# Tuning a minibinder against a YxiJ-like protein

The target is a YxiJ-like protein from Bacillales.

Target sequence: MAKNNKKTESAYNNRKIICFQTKKEQLQRKFHIEVKQLIDELMDRKQQTVAWLLYYSMKDQYPLDAVGFCLELWCNYCDEIDPIIDDERKYAASIELFVSKLLNRKEESKFDILYKYGLHKMYDPLTIKI

Starting binder: EEEEEEEEKKKEKLERMAFSAIRRLARRSGSDEDAWIALMLYIVVQFLENSPFARFIFSRRKSAGDIKKLVKEIFKAFR

Folding the sequences together gives this model.
């Protein structure tokens, strides 16, 4: 909030109070718009695909700030490195696995996350285990 | 004072070498492994540079040492 800029912070807070029951839906729509703006700035279609995979895989299971962080991490990586992407699903799954471990989430196992991205057939649990 | 300045120069050199290696790995076509390793290395570098990612982690009460351990465990989980 800007100093003494009561209008900006107050307007945001008032929307939260007024829409407490519908807060989730309104926040989700605003977040989606911000996500689209962020992703549209990516120059490569495969880079955009990774970001959309992340968003749709995570938006209903993670706090929005965690989803936003993953997307910003990916966008910053793309801006600084400009990677060549062969398999978008691998990148998205890797970022989600990292954040899931960081947040110590137990709702989904490694296999559950790989399954969401369609990677479960590429990894044999018995041969992956060390 | 001279020791601190030389240590910062070593850090900057390491960062340039790390980014160069990350770009080389990330832009090598036909190697999913190299691309995946590049992303993981980028994450480690972001922690060392006290990035916005590190600010998110600090809100979760994690130290820099804890983050390095976490990244190592993720590398192991993928390997």
């Amino acid at each position: 909030m800007a100093k003494n800029n009561k209008k900006t912070e107050s307007a945001y807070n008032n929307r939260k109070i007024i829409c407490f029951q519908t807060k989730k839906e309104q926040l989700q729509r605003k977040f989606h718009i911000e996500v689209k703006q962020l992703i549209d700035e990516l120059m490569d279609r495969k880079q955009q695909t990774v970001a959309w995979l992340l968003y749709y895989s995570m938006k209903d299971q993670y706090p929005l700030d965690a989803v936003g962080f993953c997307l910003e991490l990916w966008c910053n990586y793309c801006d600084e490195i400009d990677p060549i992407i062969d398999d978008e699903r691998k990148y998205a799954a890797s970022i989600e696995l990292f954040v899931s471990k960081l947040l110590n989430r137990k709702e989904e196992s490694k296999f559950d996350i790989l399954y969401k991205y369609g990677l479960h057939k590429m990894y044999d649990p018995l041969t992956i285990k060390i | 004072e001279e020791e601190e300045e030389e240590e910062e120069k070593k850090k900057e050199k390491l960062e340039r070498m790390a980014f160069s290696a990350i770009r080389r790995l990330a832009r090598r076509s036909g190697s999913d492994e190299d691309a995946w390793i590049a992303l993981m290395l980028y994450i480690v570098v972001q922690f060392l540079e006290n990035s916005p990612f590190a600010r998110f982690i600090f809100s979760r009460r994690k130290s820099a040492g804890d983050i390095k351990k976490l990244v190592k465990e993720i590398f192991k989980a993928f390997r």

All structures and effects described here come from computer prediction rather than measurement, and may not reflect real binding.

## Helix 2 and its neighbors

The first mutant, E15R/W36Y/V44S/K68E, is predicted to enhance affinity. Binder position 15, in helix 1, has no steady contact as glutamate, but as arginine it forms a salt bridge with the target's E80. In helix 2, W36 leans on target K90 and hydrogen-bonds to S94, while the smaller Y36 simply rests against S94. Positions 44 and 68 make no lasting contact before or after. The new charge pair is a plausible benefit, though no mutation is tested alone. All four carry forward as the current lead.

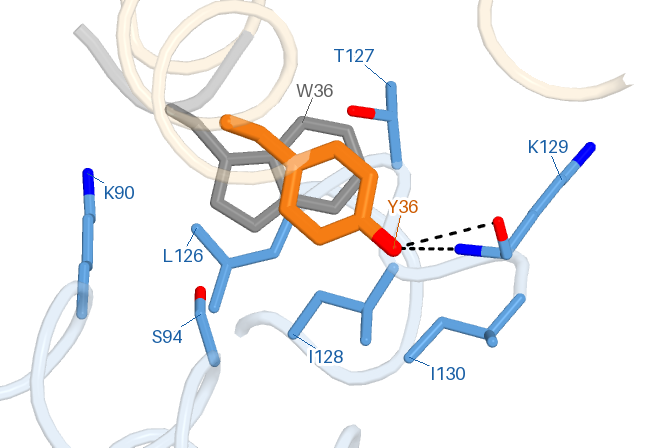
W36Y near target K90, S94 and L126 through I130, with the old side chain gray, the new one orange and target residues blue. In every panel, a dashed line is a polar contact in that particular model; the text goes by what most predictions agree on, which may be fewer bonds.

The Y42I variant is predicted to bind less tightly than the current lead. The binder's Y42, in helix 2, packs against target L73, Y77, E80 and I81, and hydrogen-bonds to E80 and the backbone of N76. Isoleucine, shorter and without a hydroxyl, keeps none of this, and the binder adopts a different pose.

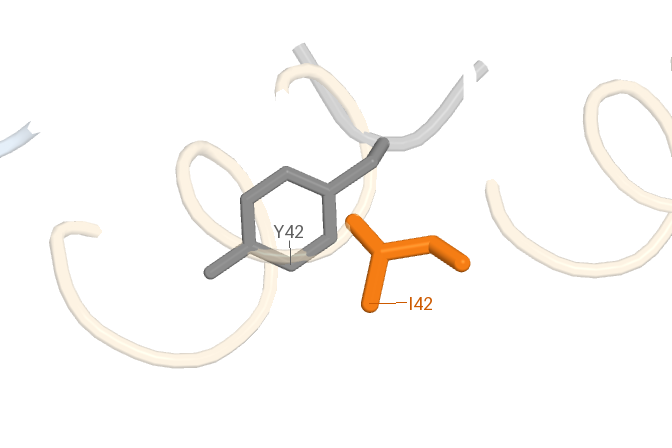
Y42I, with the old binder laid onto the new pose and no target residue close enough to draw.

With L39Y, the binder is expected to bind much more weakly. L39 sits one turn from Y42 and packs against the target's Y77. With tyrosine there, the model finds no reliable pose, which suggests that this spot has little room for an aromatic ring.

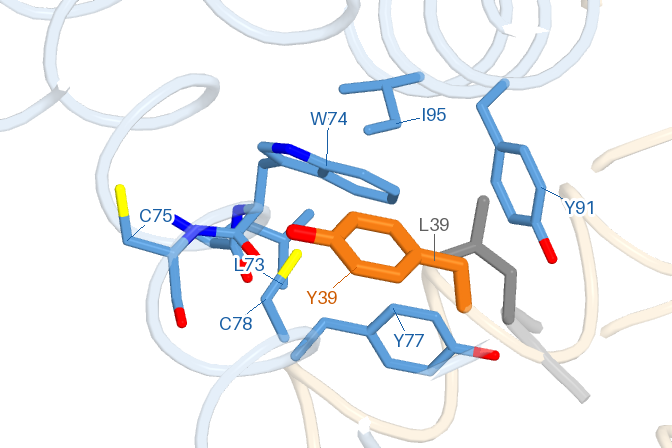
L39Y laid onto the earlier design's pose, among target residues including L73, Y77, Y91 and I95.

For F19L, predicted binding improves on the current lead. F19, in helix 1, lies against target E80 and I81, whereas leucine only grazes them. Meanwhile the binder's Y36 moves from target S94 to the hydrophobic L126 and I130. That resettling may help, but the contacts at position 19 do not explain the gain. F19L joins the lead.

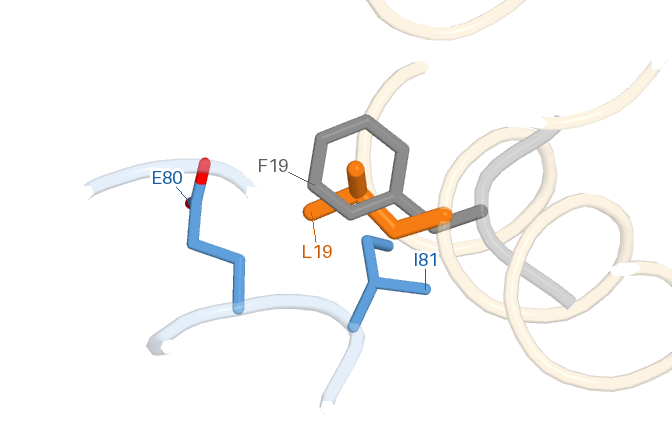
F19L beside target E80 and I81.

L19W/I22W/L39F/R60W sharply weakens modelled binding, leaving no dependable pose. In the lead, L19 brushes target E80 and I81, I22 rests on I81, L39 meets Y77, and R60 in helix 3 pairs with D65 and lies against L103. Four large rings may crowd the interface. L39F echoes the result for L39Y, but the blame cannot be assigned to one mutation.

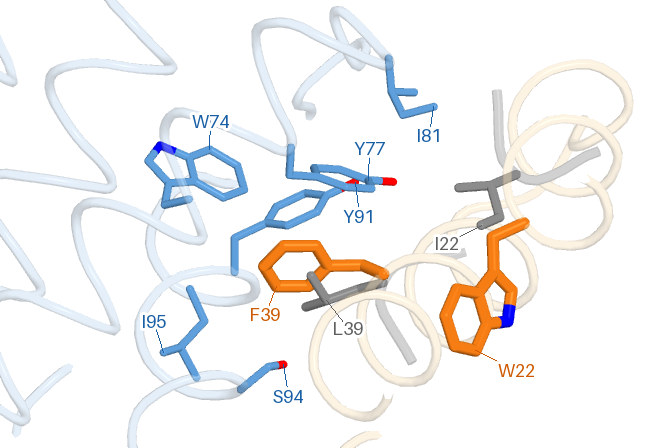
L39F and I22W near target W74, Y77, I81, Y91, S94 and I95.

Y42M is classed as strongly affinity-reducing in the prediction. Methionine is long and flexible, but it offers neither a flat ring for the target patch around L73, Y77 and I81 nor a hydroxyl for hydrogen bonds to N76 and E80. No convincing complex forms.

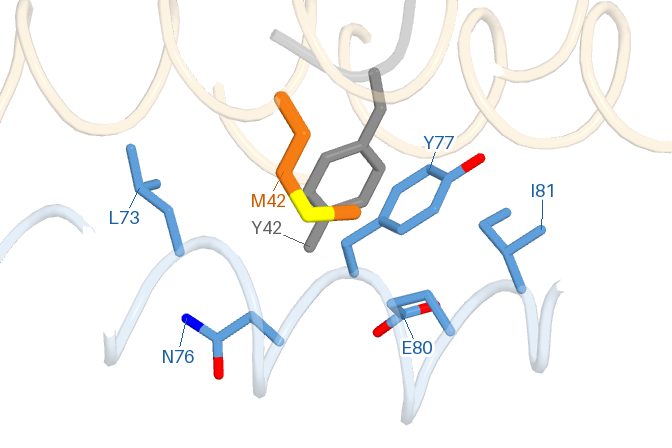
Y42M beside target L73, N76, Y77, E80 and I81.

The Y42E/F47Y/P52A/R60V variant is predicted to bind far less tightly than the current lead, and has no trustworthy pose. It replaces F47, which sits against target L102, P52, which skims F69, and R60, the partner of D65. It also swaps the Y42 ring for a negative charge near the target's acidic E80. Given the other results at position 42, that could be enough, although the mutations are not separated.

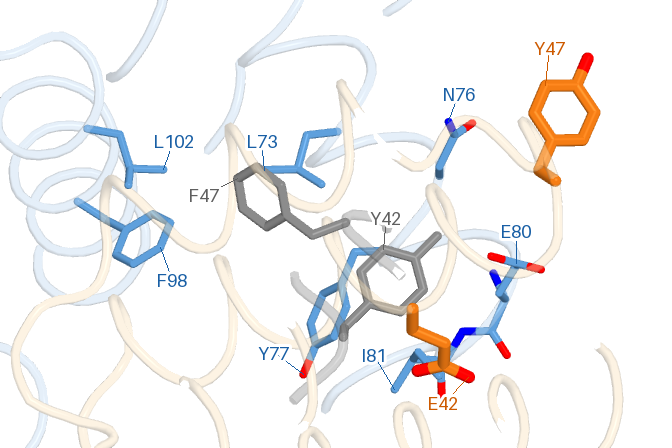
Y42E and F47Y laid onto the earlier design's pose, with target L73, N76, Y77, E80, I81, F98 and L102.

If the binder carries Y42T, it is expected to bind much more weakly, again without a settled pose. Threonine has a hydroxyl, but holds it close to the backbone, probably out of reach of target N76 and E80. Taken together, the substitutions suggest that this site needs tyrosine's combination of reach, ring surface and polar tip.

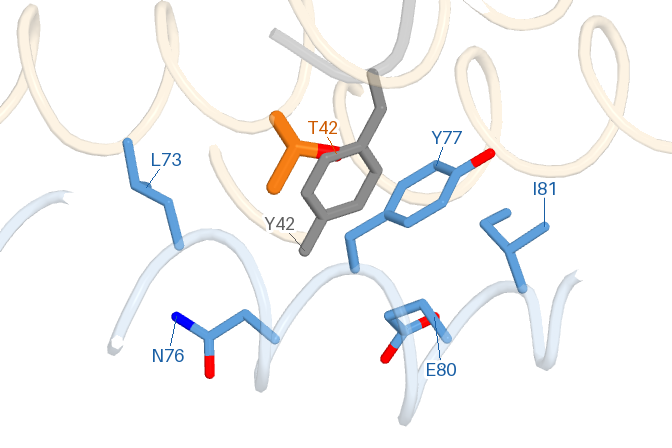
Y42T beside target L73, N76, Y77, E80 and I81.

## Helix 3 and the contacts along helices 1 and 2

For F53I, predicted binding stays about level with the current lead. F53, in helix 3, nestles against target F69, L73 and V99. Isoleucine keeps F69 and L73, and the binder's I57 now reaches F69 too, while other contacts trade places, including Y36 moving from target L126 to S94. A smaller hydrophobic side chain appears adequate here, but the lead keeps F53.

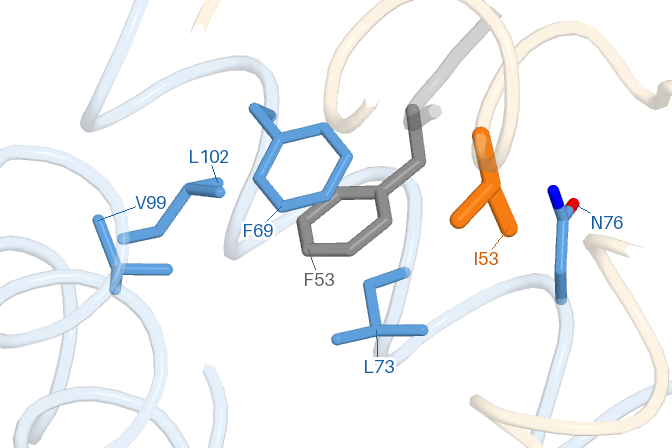
F53I near target F69, L73, N76, V99 and L102.

A26N/A38I greatly weakens computed binding, and no reliable pose emerges. A26, in helix 1, rests on the target's loop residue P83 and shares a backbone hydrogen bond with I84. A38, in helix 2, lightly touches target Y77. Asparagine may fit the loop poorly, or branched isoleucine may crowd Y77, but this pair cannot tell us which.

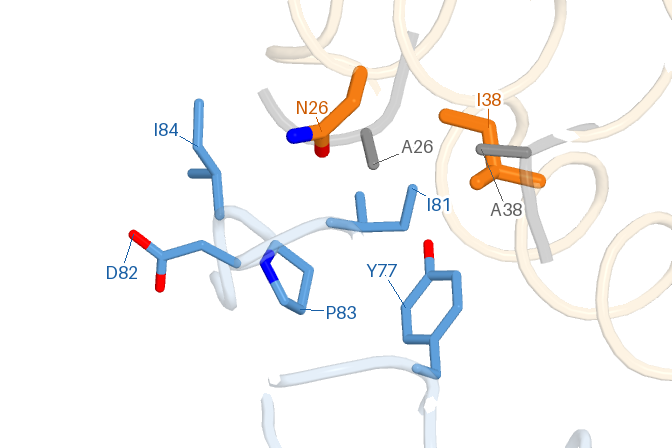
A26N and A38I near target Y77 and I81 through I84.

R23K/Y36M comes out as strongly affinity-reducing in the model. In helix 1, lysine keeps R23's packing on target I81 but loses its hydrogen bond to the E80 backbone. Y36 lies against target L126 and I130, whereas methionine leans on K90. The pose shifts, and the binder's D32, Y42 and F56 each give up some packing. Either mutation could have loosened the fit.

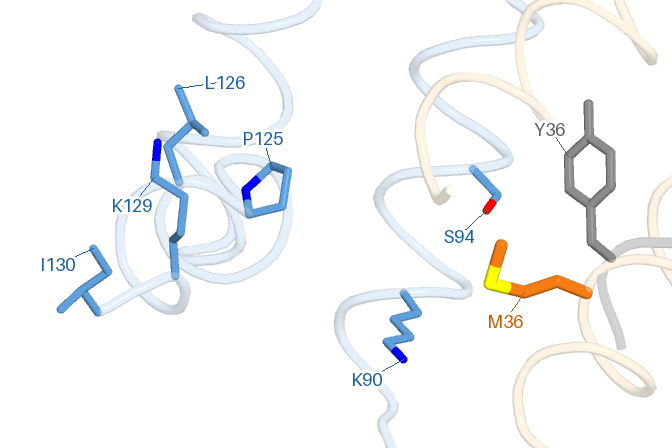
Y36M near target K90, S94, P125, L126, K129 and I130.

The F47L variant is predicted to bind more tightly than the current lead. F47, in helix 2, presses against target L102, which leucine touches only lightly. Further along the helix, A35 gains packing on target Y91, Y36 on S94 and L39 on I95, while Y36 loses I130 and the binder's R61 loses L102. The smaller side chain may let helix 2 seat more closely overall. F47L is carried forward.

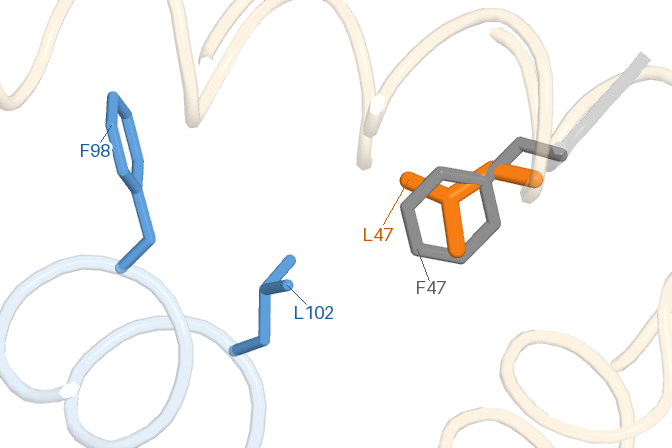
F47L beside target F98 and L102.

With R60Y, the binder is expected to bind about as strongly as before. Tyrosine gives up arginine's salt bridge with target D65, but still lies against L103 and adds a hydrogen bond to R105. The binder's F56 and F78 lose some packing. One polar contact seems able to stand in for another here, and R60 stays in the lead.

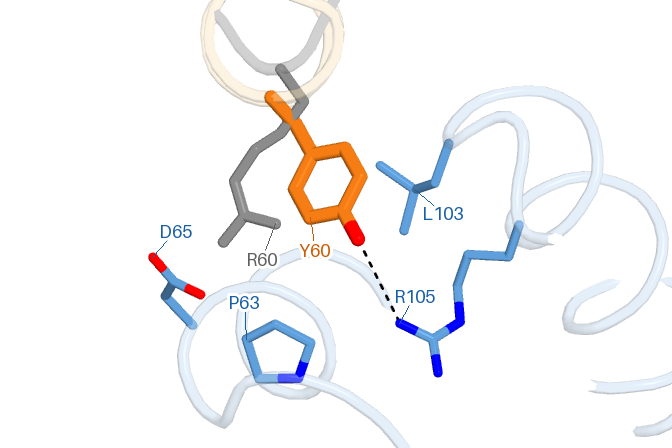
R60Y near target P63, D65, L103 and R105.

## The loops, the tail and nearby helices

For S29G, predicted binding falls far below the current lead. S29, in the loop after helix 1, sits against target I84, and glycine makes no lasting contact. The pose shifts, the binder's R27 loses its salt bridge and backbone hydrogen bond with target D82, and G30 loses its hydrogen bond to D86. A second glycine beside G30 may make the loop too flexible.

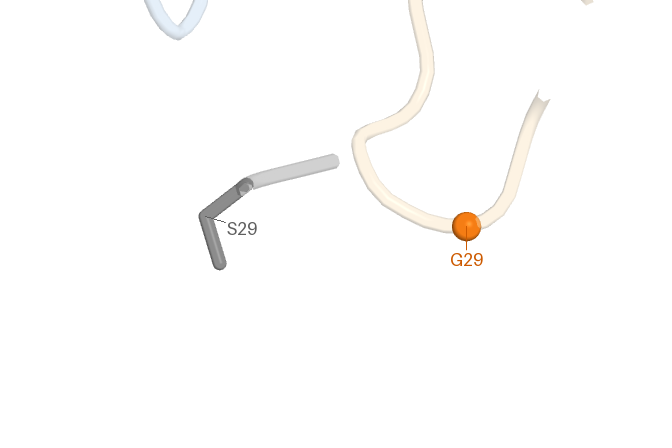
S29G, with the old binder laid onto the new pose and no target residue near enough to show.

R79Q leaves modelled binding essentially unchanged. Neither side chain at the binder's C-terminus holds a steady contact with the target, so the charge there appears to matter little. Y36 loses its packing on target L126 at no evident cost. The mutation is not kept.

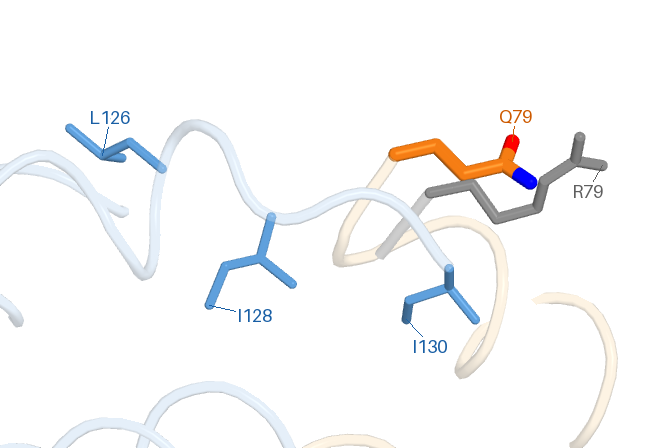
R79Q near target L126, I128 and I130.

F56V is predicted to be strongly affinity-reducing. The F56 ring, in helix 3, spans target D65, A66, F69 and L103, and valine keeps hold of none of them. The binder's F53 also loses target V99 and L102, and R60 loses L103, although I57 picks up F69. The large ring probably holds this part of the helix in place for its neighbors.

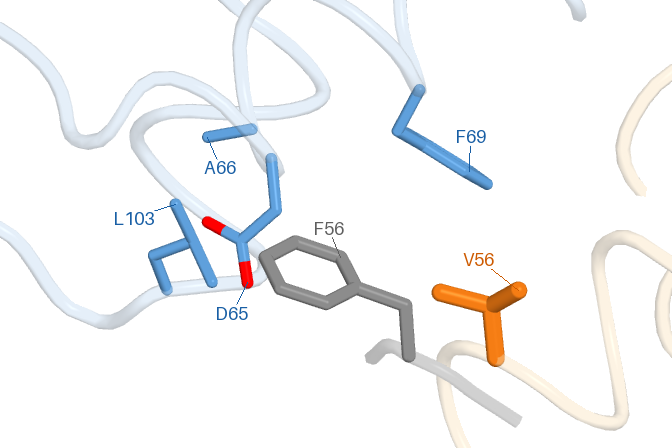
F56V near target D65, A66, F69 and L103.

The D32G/F53D/F78Y/R79G variant is predicted to bind far less tightly than the current lead. D32G removes a loop salt bridge with target K90. F53D puts a charge against the hydrophobic F69, L73, V99 and L102, and loses that packing. F78Y, in helix 4, loses target F98 and L126, while position 79 still has no steady partner. The pose shifts. Aspartate at 53 is a chemically plausible culprit, but several losses coincide.

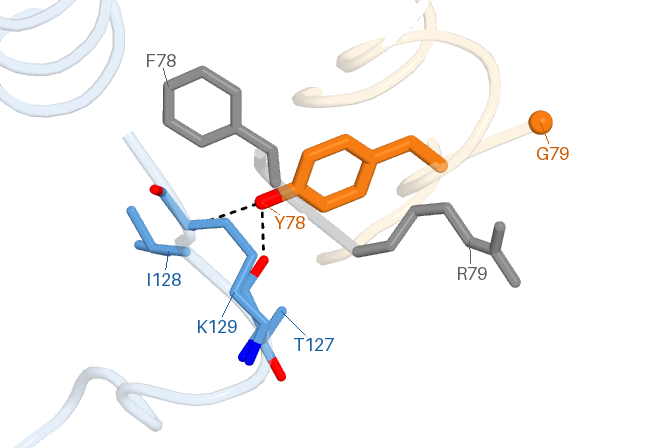
F78Y and R79G, with the old binder laid onto the new pose, near target T127, I128 and K129.

If the binder carries A35V/K62I, it is expected to bind much more weakly. Valine rests on target Y91 just as alanine does, and loop position 62 has no lasting contact either way. Elsewhere, the binder's R27 loses target D82 and S29 loses I84, while L70 gains F98. The branched valine might nudge helix 2 outward, but the contacts offer no clear explanation.

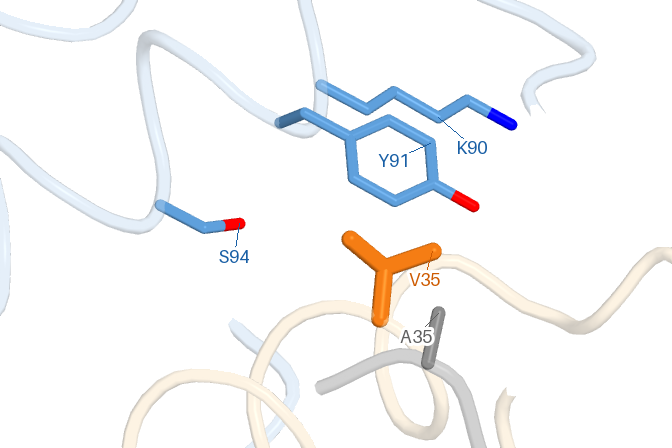
A35V beside target K90, Y91 and S94.

For A26H/R79L, predicted binding improves on the current lead. Like alanine, H26 sits against target P83 and hydrogen-bonds to the I84 backbone, but it also leans on Y91 and hydrogen-bonds to both Y77 and Y91. Histidine's polar ring suits a site lined with tyrosines. The binder's I22 gains target Y77, A35 gains K90, and Y36 adds a backbone hydrogen bond to S94. R27 loses D82 and S29 loses I84, so those contacts appear dispensable here. L79 has no steady partner, making H26 the likelier source of the gain, though it is not tested alone. Both mutations are kept.

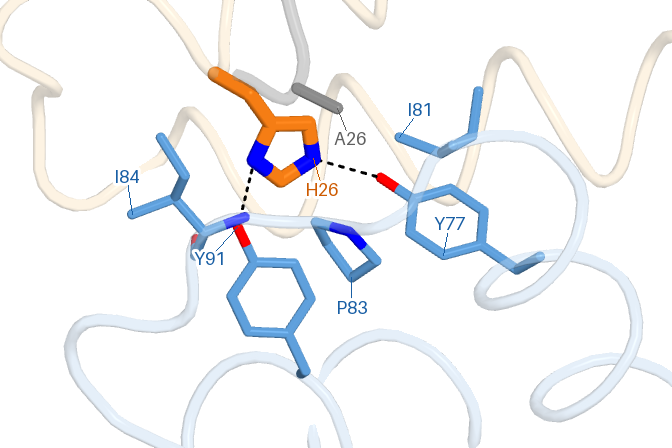
A26H among target Y77, I81, P83, I84 and Y91.

## What this target wants from a binder

The best design carries E15R/F19L/A26H/W36Y/V44S/F47L/K68E/R79L. It is predicted to bind far better than the starting binder, with a confidently modelled interface.

Final binder: EEEEEEEEKKKEKLRRMALSAIRRLHRRSGSDEDAYIALMLYISVQLLENSPFARFIFSRRKSAGDIEKLVKEIFKAFL

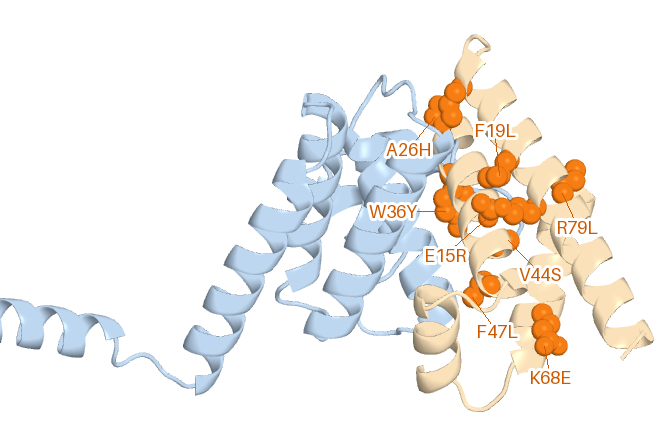
The final complex, with the target pale blue, the binder pale orange and side chains that differ from the start as orange spheres.

The predictions favor a hydrophobic core with well-placed polar contacts around it. The clearest requirements are tyrosine at binder position 42, against target L73, N76, Y77 and E80, leucine at 39, against Y77, Y91 and I95, and a large ring at 56, over A66 and F69. Position 53 accepts phenylalanine or isoleucine. The binder's M40, I43, L70 and I74 surround target F98, though they are not varied here.

Around that core, the favored design has histidine at 26 between the target's Y77 and Y91, tyrosine at 36 near S94, and salt bridges from R15 to target E80 and D32 to target K90. Support for these comes from combined mutations. Binder positions 60 and 79 tolerate some change.

The predictions argue against aromatic rings at binder position 39, replacing Y42, shrinking F56 to valine, glycine at 29 and, less certainly, a charge at 53. They also show that more bulk is not always useful: at 19 and 47, leucine is favored over phenylalanine even though it touches the target less.